The target is a STAS domain-containing protein from Acidobacteriota, possibly a single domain of it.

Target sequence: MPTNITQTINETDGHLILRVEGDMMLEDATLLEKLALEMRSHYGRTVTIDLADLDFMDSESAPILKRLEHEHGFTIEGMQIFLQSAIDSAERKRV

Starting nanobody, numbered sequentially along the chain: QVQLQESGGGLVQPGGSLRLSCAASGRTSNTYTMGWFRQAPGKGREFVASIIWIIADTDYTDSVKGRFTISRDNAKNTMYLQMNNLKPEDTATYYCARSDNMGYYTSEEDYDHWGQGTQVTVSS

In silico complex, binder last:
């Protein structure tokens, strides 16, 4: 299943949501980073990345998600335990 | 309602060039993907190129890389396909398409809206 990225608005707080579904490979994670940065800059609003419906993520994507959260300051929600474990492992192995 | 209209097709000799246009009308956001597909007689539709609108991020099928360039004009709500060094194998009906999602989409089922097509004929 290809990666689908959609933009919605949380009507309670007005934050933008980038919802990601399907299988994420490195190129899709790179796309997500470009979109998150552009939307925060373009709209001047907080952007939340929602991974609740992500089915799979390759190991090369995990450092990009970590960078989005820890270097660029995006909130990433909906992460499943196994996806979070893959991200933690990638941090230990890349450095 | 999104409506898509292709133009710019025609008859051209091998090695020639054409530029296709796809004008979109109706209410739209800027968070979508547009693409070009083509269909030769007796074959299925095949992916040619796509562009993720808000960031102008592009993708191409291997057989057209270096020869075709997809682009967009945000003010005119129009997508283009510049086709250079055309070959007889490029002969097909070319369709523009739009997905309401953002992603790298190469399958026709990923796209929600379609134009009527424009004919490109490359004949020796």
């Amino acid at each position: 299943m290809p990666t689908n990225i959609t933009q919605t608005i949380n009507e309670t707080d007005g934050h933008l949501i980038l919802r990601v579904e399907g299988d994420m490979m490195l190129e899709d994670a790179t796309l997500l980073e470009k979109l998150a940065l552009e939307m925060r800059s373009h709209y001047g609003r907080t952007v939340t990345i929602d991974l609740a419906d992500l089915d799979f993520m390759d190991s090369e994507s995990a450092p990009i998600l970590k960078r989005l959260e820890h270097e660029h300051g995006f909130t990433i929600e909906g992460m499943q335990i196994f996806l979070q474990s893959a991200i933690d492992s990638a941090e230990r192995k890349r450095v | 309602q999104v409506q898509l209209q292709e133009s710019g097709g025609g008859l051209v000799q091998p090695g020639g060039s054409l530029r296709l246009s796809c004008a979109a009308s109706g209410r739209t956001s800027n968070t979508y993907t547009m693409g070009w597909f083509r269909q030769a007689p007796g074959k299925g539709r095949e992916f040619v190129a796509s562009i993720i609108w808000i960031i102008a991020d592009t993708d191409y099928t291997d057989s057209v890389k270096g020869r075709f360039t997809i682009s967009r004009d945000n003010a005119k709500n129009t997508m283009y396909l510049q086709m250079n060094n055309l070959k007889p194998e490029d002969t097909a009906t070319y369709y523009c398409a739009r997905s309401d999602n953002m992603g790298y989409y190469t399958s026709e089922e990923d796209y929600d809206h379609w134009g009527q097509g424009t004919q490109v004929t490359v004949s020796s």

All structures here are predicted, and every statement about binding is computed from them rather than measured.

The first design combines p.Asp57Glu in the nanobody's CDR2 with p.Gly103Ser in CDR3. Asp57 forms a salt bridge with target Lys34, while Gly103 only grazes target Thr3 and Leu31. Computed binding is essentially unchanged, so the starting nanobody remains the parent sequence. Glu57 keeps the salt bridge and Ser103 hydrogen-bonds to the Thr3 backbone. Binder Thr31 also gains a hydrogen bond, but binder Met102 and Tyr105 lose some packing, and the changes may cancel out.

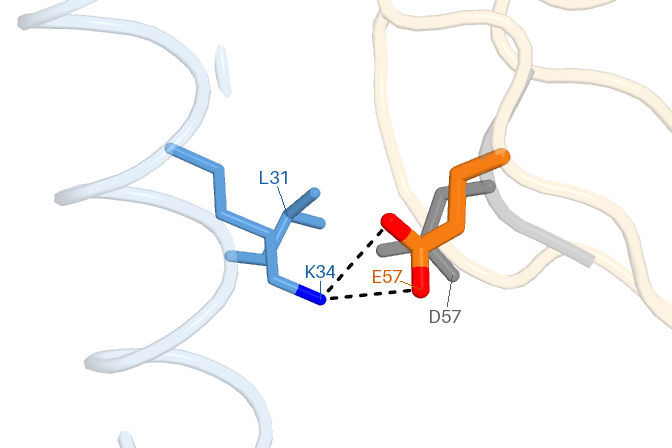
The p.Asp57Glu replacement beside target Leu31 and Lys34, with the old side chain gray, the new one orange and target residues blue. Dashes in these pictures mark polar contacts in a single prediction; the text goes by what most predictions agree on, which may be fewer bonds.

Next, p.Gly103Asp is paired with p.Ile52Val in CDR2, where isoleucine rests against Leu31 on a target helix. The modelled interaction gets much weaker, and neither replacement is kept. No reliable binding pose emerges. Valine may reach Leu31 less well, or the new carboxylate may sit badly near that leucine and the acidic target Asp28.

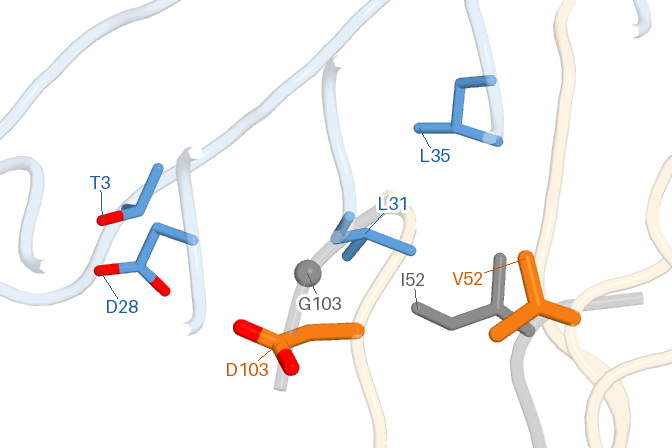
The p.Gly103Asp and p.Ile52Val replacements with target Thr3, Asp28, Leu31 and Leu35.

Two CDR3 replacements follow, p.Tyr104Asp and p.Asp110Ser. The tyrosine lies against target Leu31, and the aspartate brushes target Pro2. Computed binding drops sharply, leaving the parent sequence in place. The complex cannot be modelled with confidence. Position 104 is the likelier cause, since a ring covering a hydrophobic residue gives way to a negative charge near target Glu27 and Asp28.

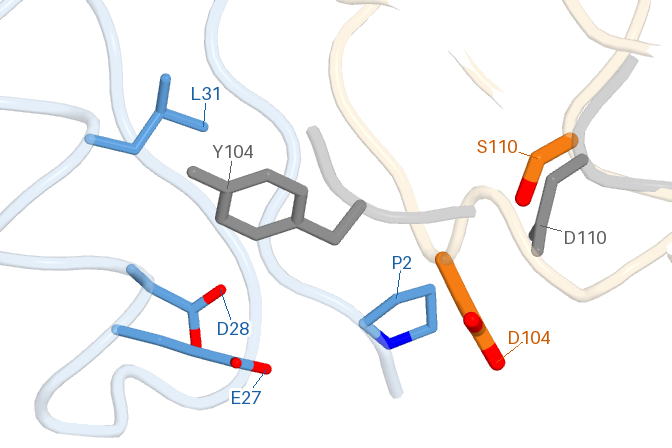
The p.Tyr104Asp and p.Asp110Ser variant laid onto the parent's pose, with target Pro2, Glu27, Asp28 and Leu31.

Another design changes the same tyrosine through p.Tyr104Leu and adds p.Met102Gly. Binder Met102 makes a backbone-to-backbone hydrogen bond with Ile5 on a target strand, and packs against Ile5 and the helix residues Leu35 and Met39. The modelled interaction is far weaker, and the pair is dropped. The nanobody has no dependable placement, plausibly because two large side chains shrink at once.

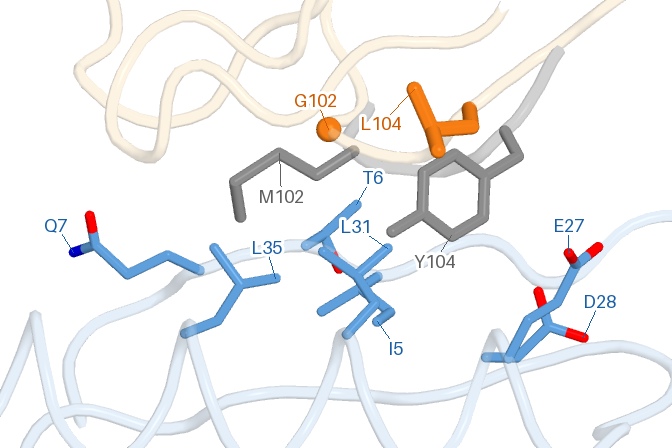
The p.Met102Gly and p.Tyr104Leu variant superposed on the parent's pose, near target Ile5, Leu31 and Leu35.

Then p.Met102Gly is tried alone, removing the side chain that lies between the target's strand and helix. Computed binding again goes down steeply, with no trustworthy pose, so methionine stays. This replacement is enough for a large loss even with Tyr104 present. Glycine could still make the backbone hydrogen bond, but it probably leaves a hydrophobic hollow unfilled and loosens the loop.

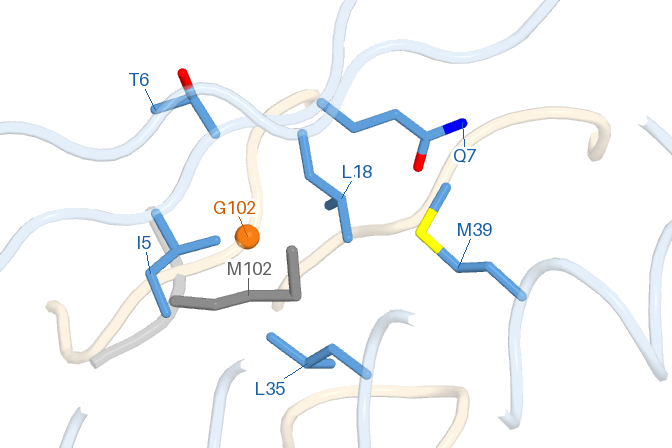
The p.Met102Gly replacement among target Ile5, Leu18, Leu35 and Met39.

In CDR2, p.Ile55Tyr comes with p.Asp57Gln. Ile55 sits against the target helix at Lys34, Leu35 and Glu38, and Asp57 pairs with the charge of Lys34. The result is a much weaker modelled interaction, and the parent sequence stands. No convincing pose is found. The tyrosine ring may crowd the helix, and neutral glutamine cannot form a salt bridge, so either could be responsible.

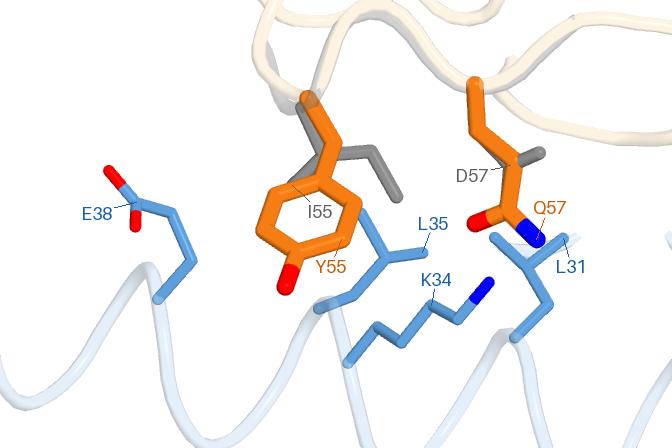
The p.Ile55Tyr and p.Asp57Gln variant placed on the parent's pose, with target Leu31, Lys34, Leu35 and Glu38.

The following design joins p.Asp57Glu, at the salt bridge to target Lys34, with p.Gly103Asn, where glycine skims target Thr3 and Leu31. Computed binding goes up, and this becomes the parent sequence. Glu57 keeps the bridge and also packs against the lysine. Asn103 hydrogen-bonds to the Thr3 backbone and leans on Leu31, while binder Asn30 and Ile54 pick up target His42. The first design differs only in having serine at 103, which suggests that asparagine helps by being long enough to add packing to the hydrogen bond.

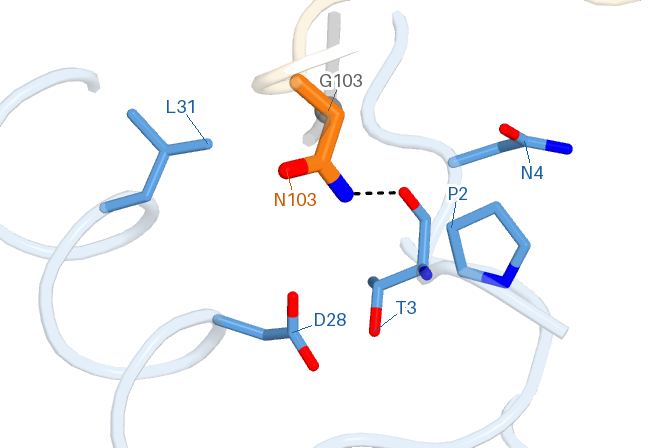
The p.Gly103Asn replacement with target Thr3, Asn4, Asp28 and Leu31.

On this parent, p.Ile52Gly and p.Tyr104Phe alter two binder residues that touch target Leu31, with the tyrosine now also meeting target Glu27. The modelled interaction weakens greatly, and both are discarded. There is no credible pose to inspect. Deleting the whole isoleucine side chain may expose Leu31 or unsettle CDR2, though the missing tyrosine hydroxyl could also matter.

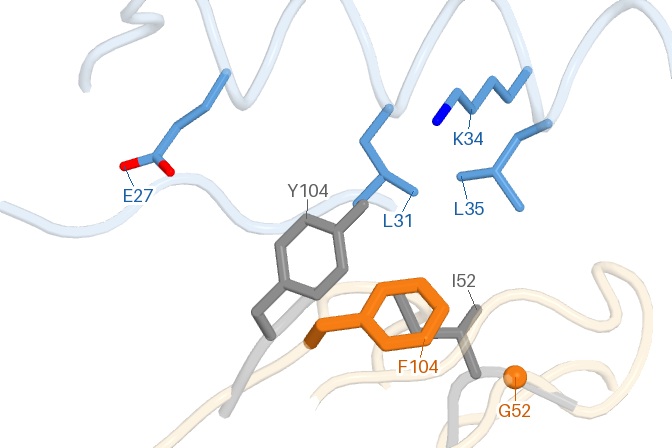
The p.Tyr104Phe and p.Ile52Gly replacements with target Glu27, Leu31, Lys34 and Leu35.

A single replacement, p.Ile55Phe, puts a ring where isoleucine meets target Lys34, Leu35 and Glu38. Computed binding falls a long way, so Ile55 is retained. The prediction gives no secure arrangement of the two proteins. Phenylalanine is hydrophobic too, so the problem is probably shape: this stretch of helix seems to suit a compact, branched side chain.

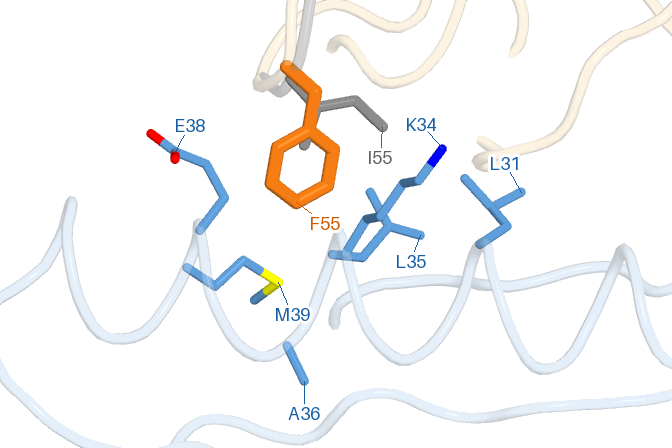
The p.Ile55Phe variant overlaid on the parent's pose, beside target Lys34, Leu35, Glu38 and Met39.

The neighbouring position changes in p.Ile54Thr, accompanied by p.Asp110Glu. Ile54 contacts target Glu38, Met39 and His42, whereas Asp110 hardly reaches target Pro2. The modelled interaction gets much weaker, and the parent sequence is unchanged. Thr54 holds on to Glu38 alone, Glu110 has no consistent partner, and binder Asn30, Asn101 and Tyr104 each lose a contact. Poorer coverage of Met39 by the smaller, polar threonine is a likely reason, though it is not tested separately.

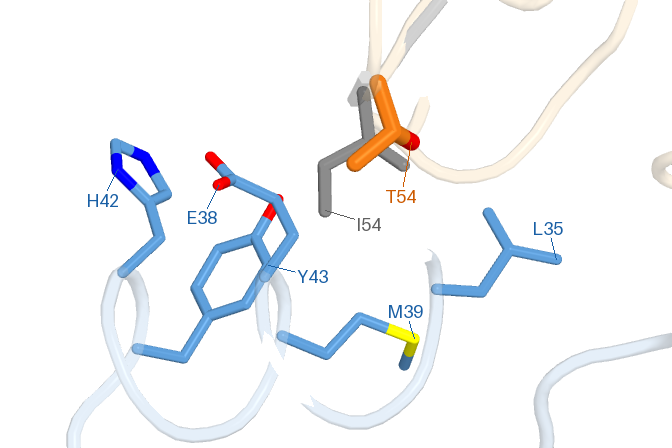
The p.Ile54Thr replacement with target Glu38, Met39, His42 and Tyr43.

In CDR1, p.Ser29Phe replaces a serine that has no stable contact with the target. The modelled interaction gets stronger, and Phe29 enters the parent sequence. Its ring packs against target Gln7 and Leu16 on the strands, Tyr43 on the helix and Arg45 in a loop. Binder Asn30 and Ile54 switch from His42 to Tyr43, and binder Thr31 hydrogen-bonds to Gln7. The gain probably comes from covering an unused patch, where leucine, tyrosine and the long arginine side chain all offer surfaces for a ring.

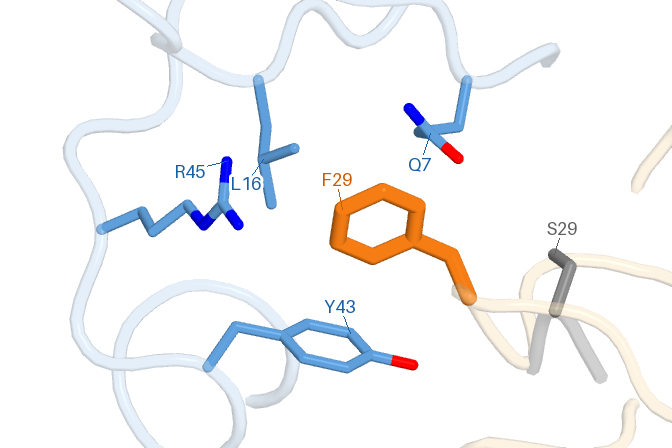
The p.Ser29Phe replacement among target Gln7, Leu16, Tyr43 and Arg45.

Two CDR2 isoleucines change together in p.Ile52Leu and p.Ile55Leu. The first touches target Leu31, and the second touches target Lys34, Leu35 and Glu38. Down goes computed binding, by a wide margin, and the isoleucines stay. Leu52 only grazes Leu31 and Leu35, while Leu55 keeps all three partners. These contacts hardly explain so large a loss, although moving the side-chain branch point may alter the fit or the loop's shape.

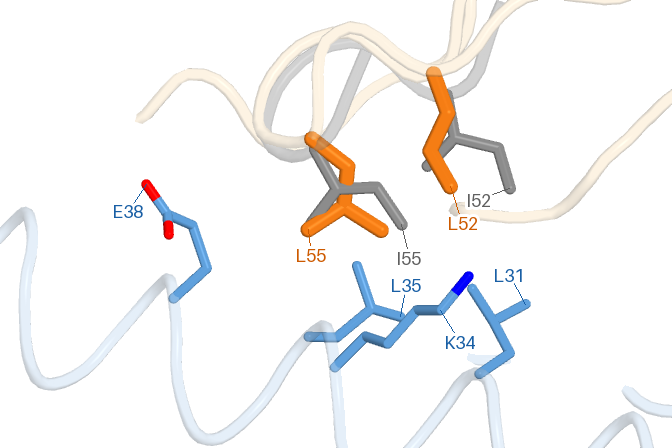
The p.Ile55Leu and p.Ile52Leu replacements with target Leu31, Lys34, Leu35 and Glu38.

With p.Ile54Leu and p.Ile55Ser, the design changes adjacent binder residues that together cover the target helix at Lys34, Leu35, Glu38, Met39 and Tyr43. A far weaker modelled interaction results, and the design is set aside. Its pose is too uncertain to read. Serine presumably gives up most of the nonpolar contact at 55, and the share due to Leu54 is unknown.

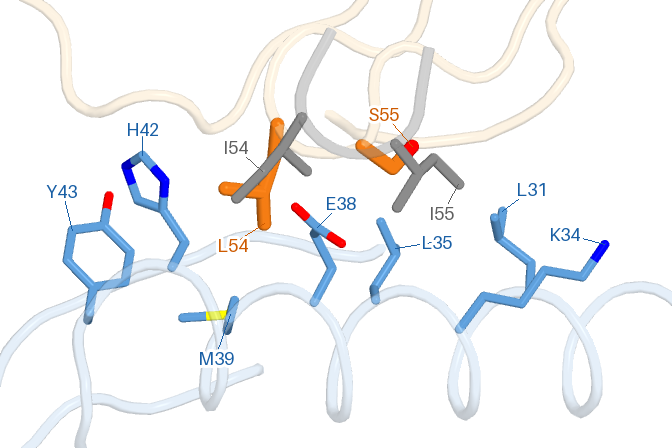
The p.Ile54Leu and p.Ile55Ser replacements along target Lys34, Leu35, Glu38, Met39 and Tyr43.

In CDR3, p.Ser107Pro affects a residue with no lasting target contact. Computed binding holds about level, and the parent sequence keeps its serine. Proline does not engage the target either. Binder Asn101 gains a hydrogen bond to the backbone of target Ile5, while binder Ile54, Asn103 and Tyr105 each lose a contact, suggesting a small rearrangement with no net benefit.

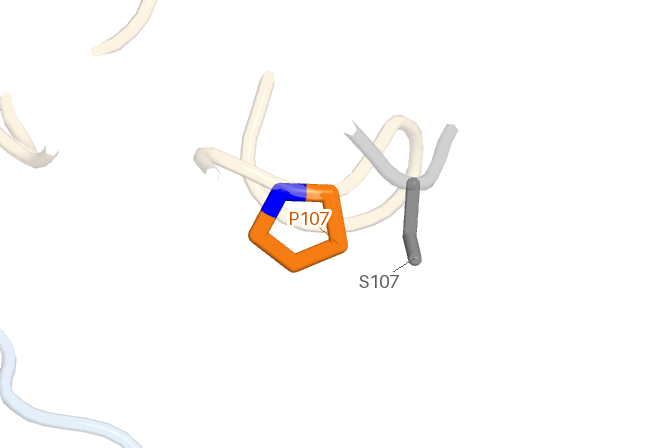
The p.Ser107Pro replacement, with no target residue near enough to draw.

The next pair is p.Asn101Leu and p.Tyr104Asn. Asn101 lies against target Asn4 and hydrogen-bonds to target Thr6, and Tyr104 covers target Glu27 and Leu31. The modelled interaction becomes considerably weaker, so neither is carried forward. Leu101 still touches Asn4 but cannot make the side-chain hydrogen bond. Asn104 has no steady partner, and binder Glu57 and Asn103 lose their packing on Lys34 and Leu31. Losing the ring over the helix plausibly accounts for much of this.

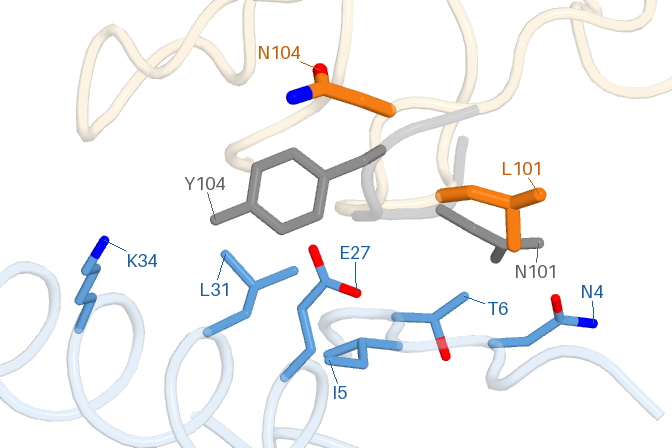
The p.Asn101Leu and p.Tyr104Asn replacements with target Asn4, Thr6, Glu27 and Leu31.

Charges are introduced by p.Ile55Arg and p.Asn101Asp, where isoleucine meets target Lys34, Leu35 and Glu38 and asparagine meets target Asn4 and Thr6. Computed binding goes down heavily, and the parent sequence is kept. No well-defined complex is predicted. Arginine might in principle pair with Glu38, but it also brings bulk and positive charge beside Leu35 and Lys34. The aspartate may add a cost of its own.

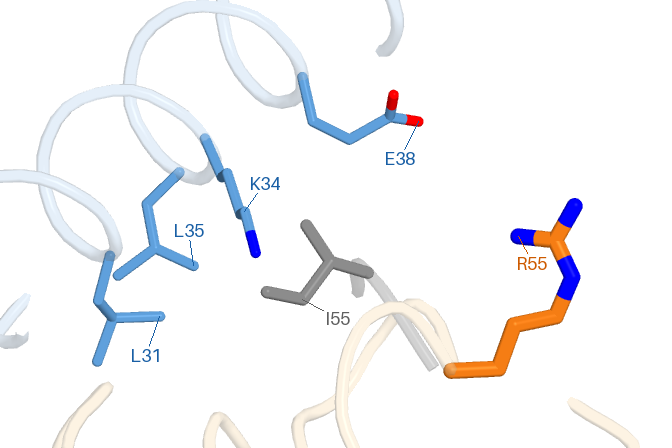
The p.Ile55Arg replacement laid onto the parent's pose, with target Leu31, Lys34, Leu35 and Glu38.

Another design couples p.Ile52Val, at the contact with target Leu31, to p.Asn101Trp, at the contact with target Asn4 and Thr6. Computed binding rises, and both replacements join the parent sequence. Trp101 spreads over Asn4, Ile5, Thr6 and Glu21 on the target's strands, while Val52 only brushes Leu35. The broad indole ring probably supplies the gain, outweighing the lost hydrogen bond, although no variant separates the two changes. Valine's acceptance here also casts suspicion on Asp103 in the second design.

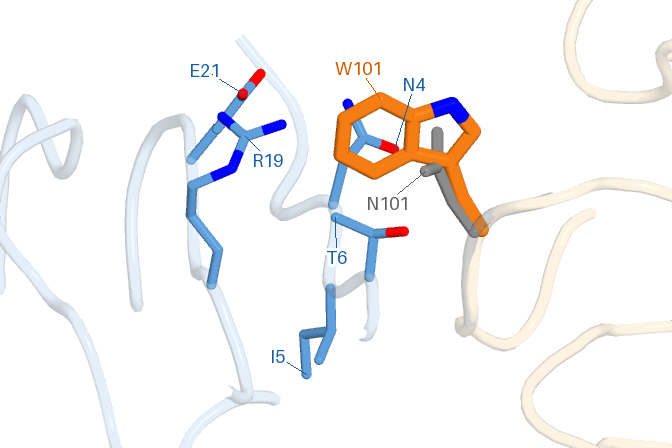
The p.Asn101Trp replacement with target Asn4, Ile5, Thr6, Arg19 and Glu21.

The reversion p.Asn103Gly is then combined with p.Ser107Pro. Asn103 hydrogen-bonds to the backbone of target Thr3 and packs against target Leu31, and Ser107 has no regular partner. The modelled interaction gets far weaker, and the pair is not adopted. Gly103 scarcely touches Leu31, binder Trp101 loses target Ile5, and binder Tyr105 loses its hydrogen bond to target Asn4. Proline made little difference earlier, which points toward the glycine.

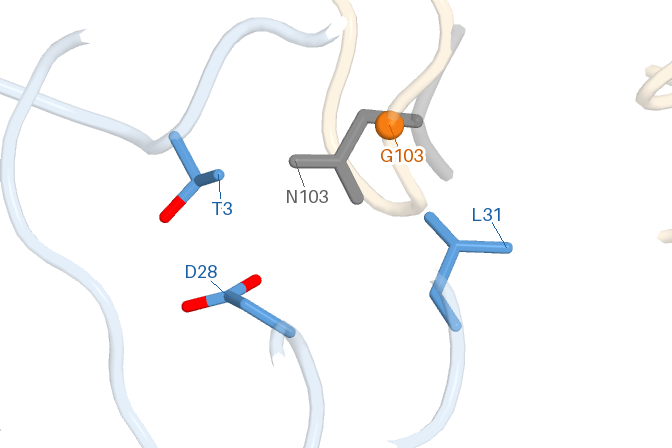
The p.Asn103Gly replacement in the paired design, with target Thr3, Asp28 and Leu31.

On its own, p.Asn103Gly removes the same links to target Thr3 and Leu31 while leaving binder Ser107 intact. Computed binding again drops sharply, and asparagine stays. Glycine merely grazes both target residues, and binder Thr31 loses its hydrogen bond to target Gln7. The loss therefore needs no proline, which supports the idea that Asn103 ties CDR3 to both the target's N-terminal segment and its helix.

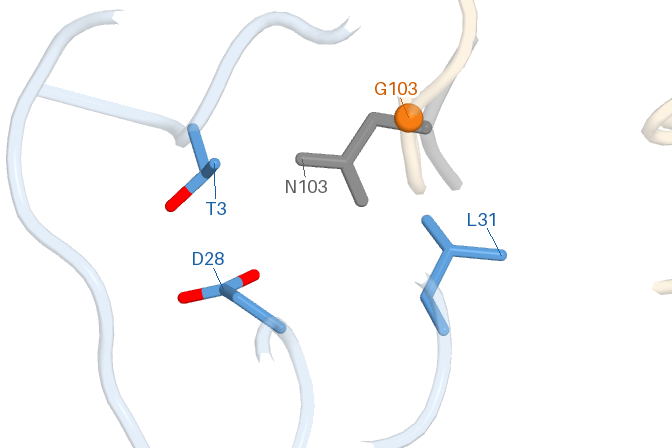
The p.Asn103Gly replacement alone, with target Thr3, Asp28 and Leu31.

The best design overall carries p.Ser29Phe, p.Ile52Val, p.Asp57Glu, p.Asn101Trp and p.Gly103Asn. Its modelled interaction is much stronger than that of the starting nanobody, and its interface is predicted with confidence.

Final sequence: QVQLQESGGGLVQPGGSLRLSCAASGRTFNTYTMGWFRQAPGKGREFVASIVWIIAETDYTDSVKGRFTISRDNAKNTMYLQMNNLKPEDTATYYCARSDWMNYYTSEEDYDHWGQGTQVTVSS

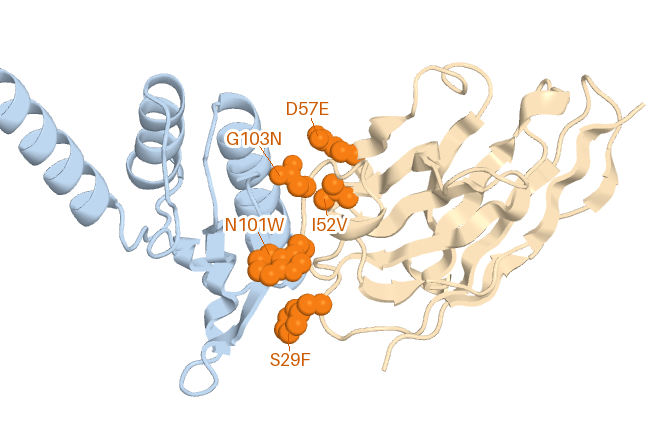
The whole final complex, with the target pale blue, the binder pale orange and the side chains that differ from the start as orange spheres.

Against this target, the predictions favor a binder that grips both the N-terminal strand and the helix running from Glu27 to Tyr43. In CDR3, that means methionine at 102 to fill the space by target Ile5 and Leu35, asparagine at 103 to link the Thr3 backbone with Leu31, and tyrosine at 104 over Glu27 and Leu31. Tryptophan at 101 appears to suit the strand surface, while binder Asp100 and Tyr105 add hydrogen bonds to target Thr6 and Asn4. In CDR2, the preference is for isoleucines at 54 and 55 along the helix, isoleucine or valine at 52, and an acidic residue at 57 facing Lys34. In CDR1, phenylalanine at 29 covers the patch around target Leu16 and Tyr43, supported by hydrogen bonds from binder Asn30 and Thr31.

The clearest things to avoid, each lowering computed binding by itself, are glycine at 102 or 103 and phenylalanine at 55. With less certainty, because they come from paired replacements, the predictions also disfavor other residues at 54, 55 and 104, glycine or leucine at 52, loss of the charge at 57, and aspartate at 101 or 103.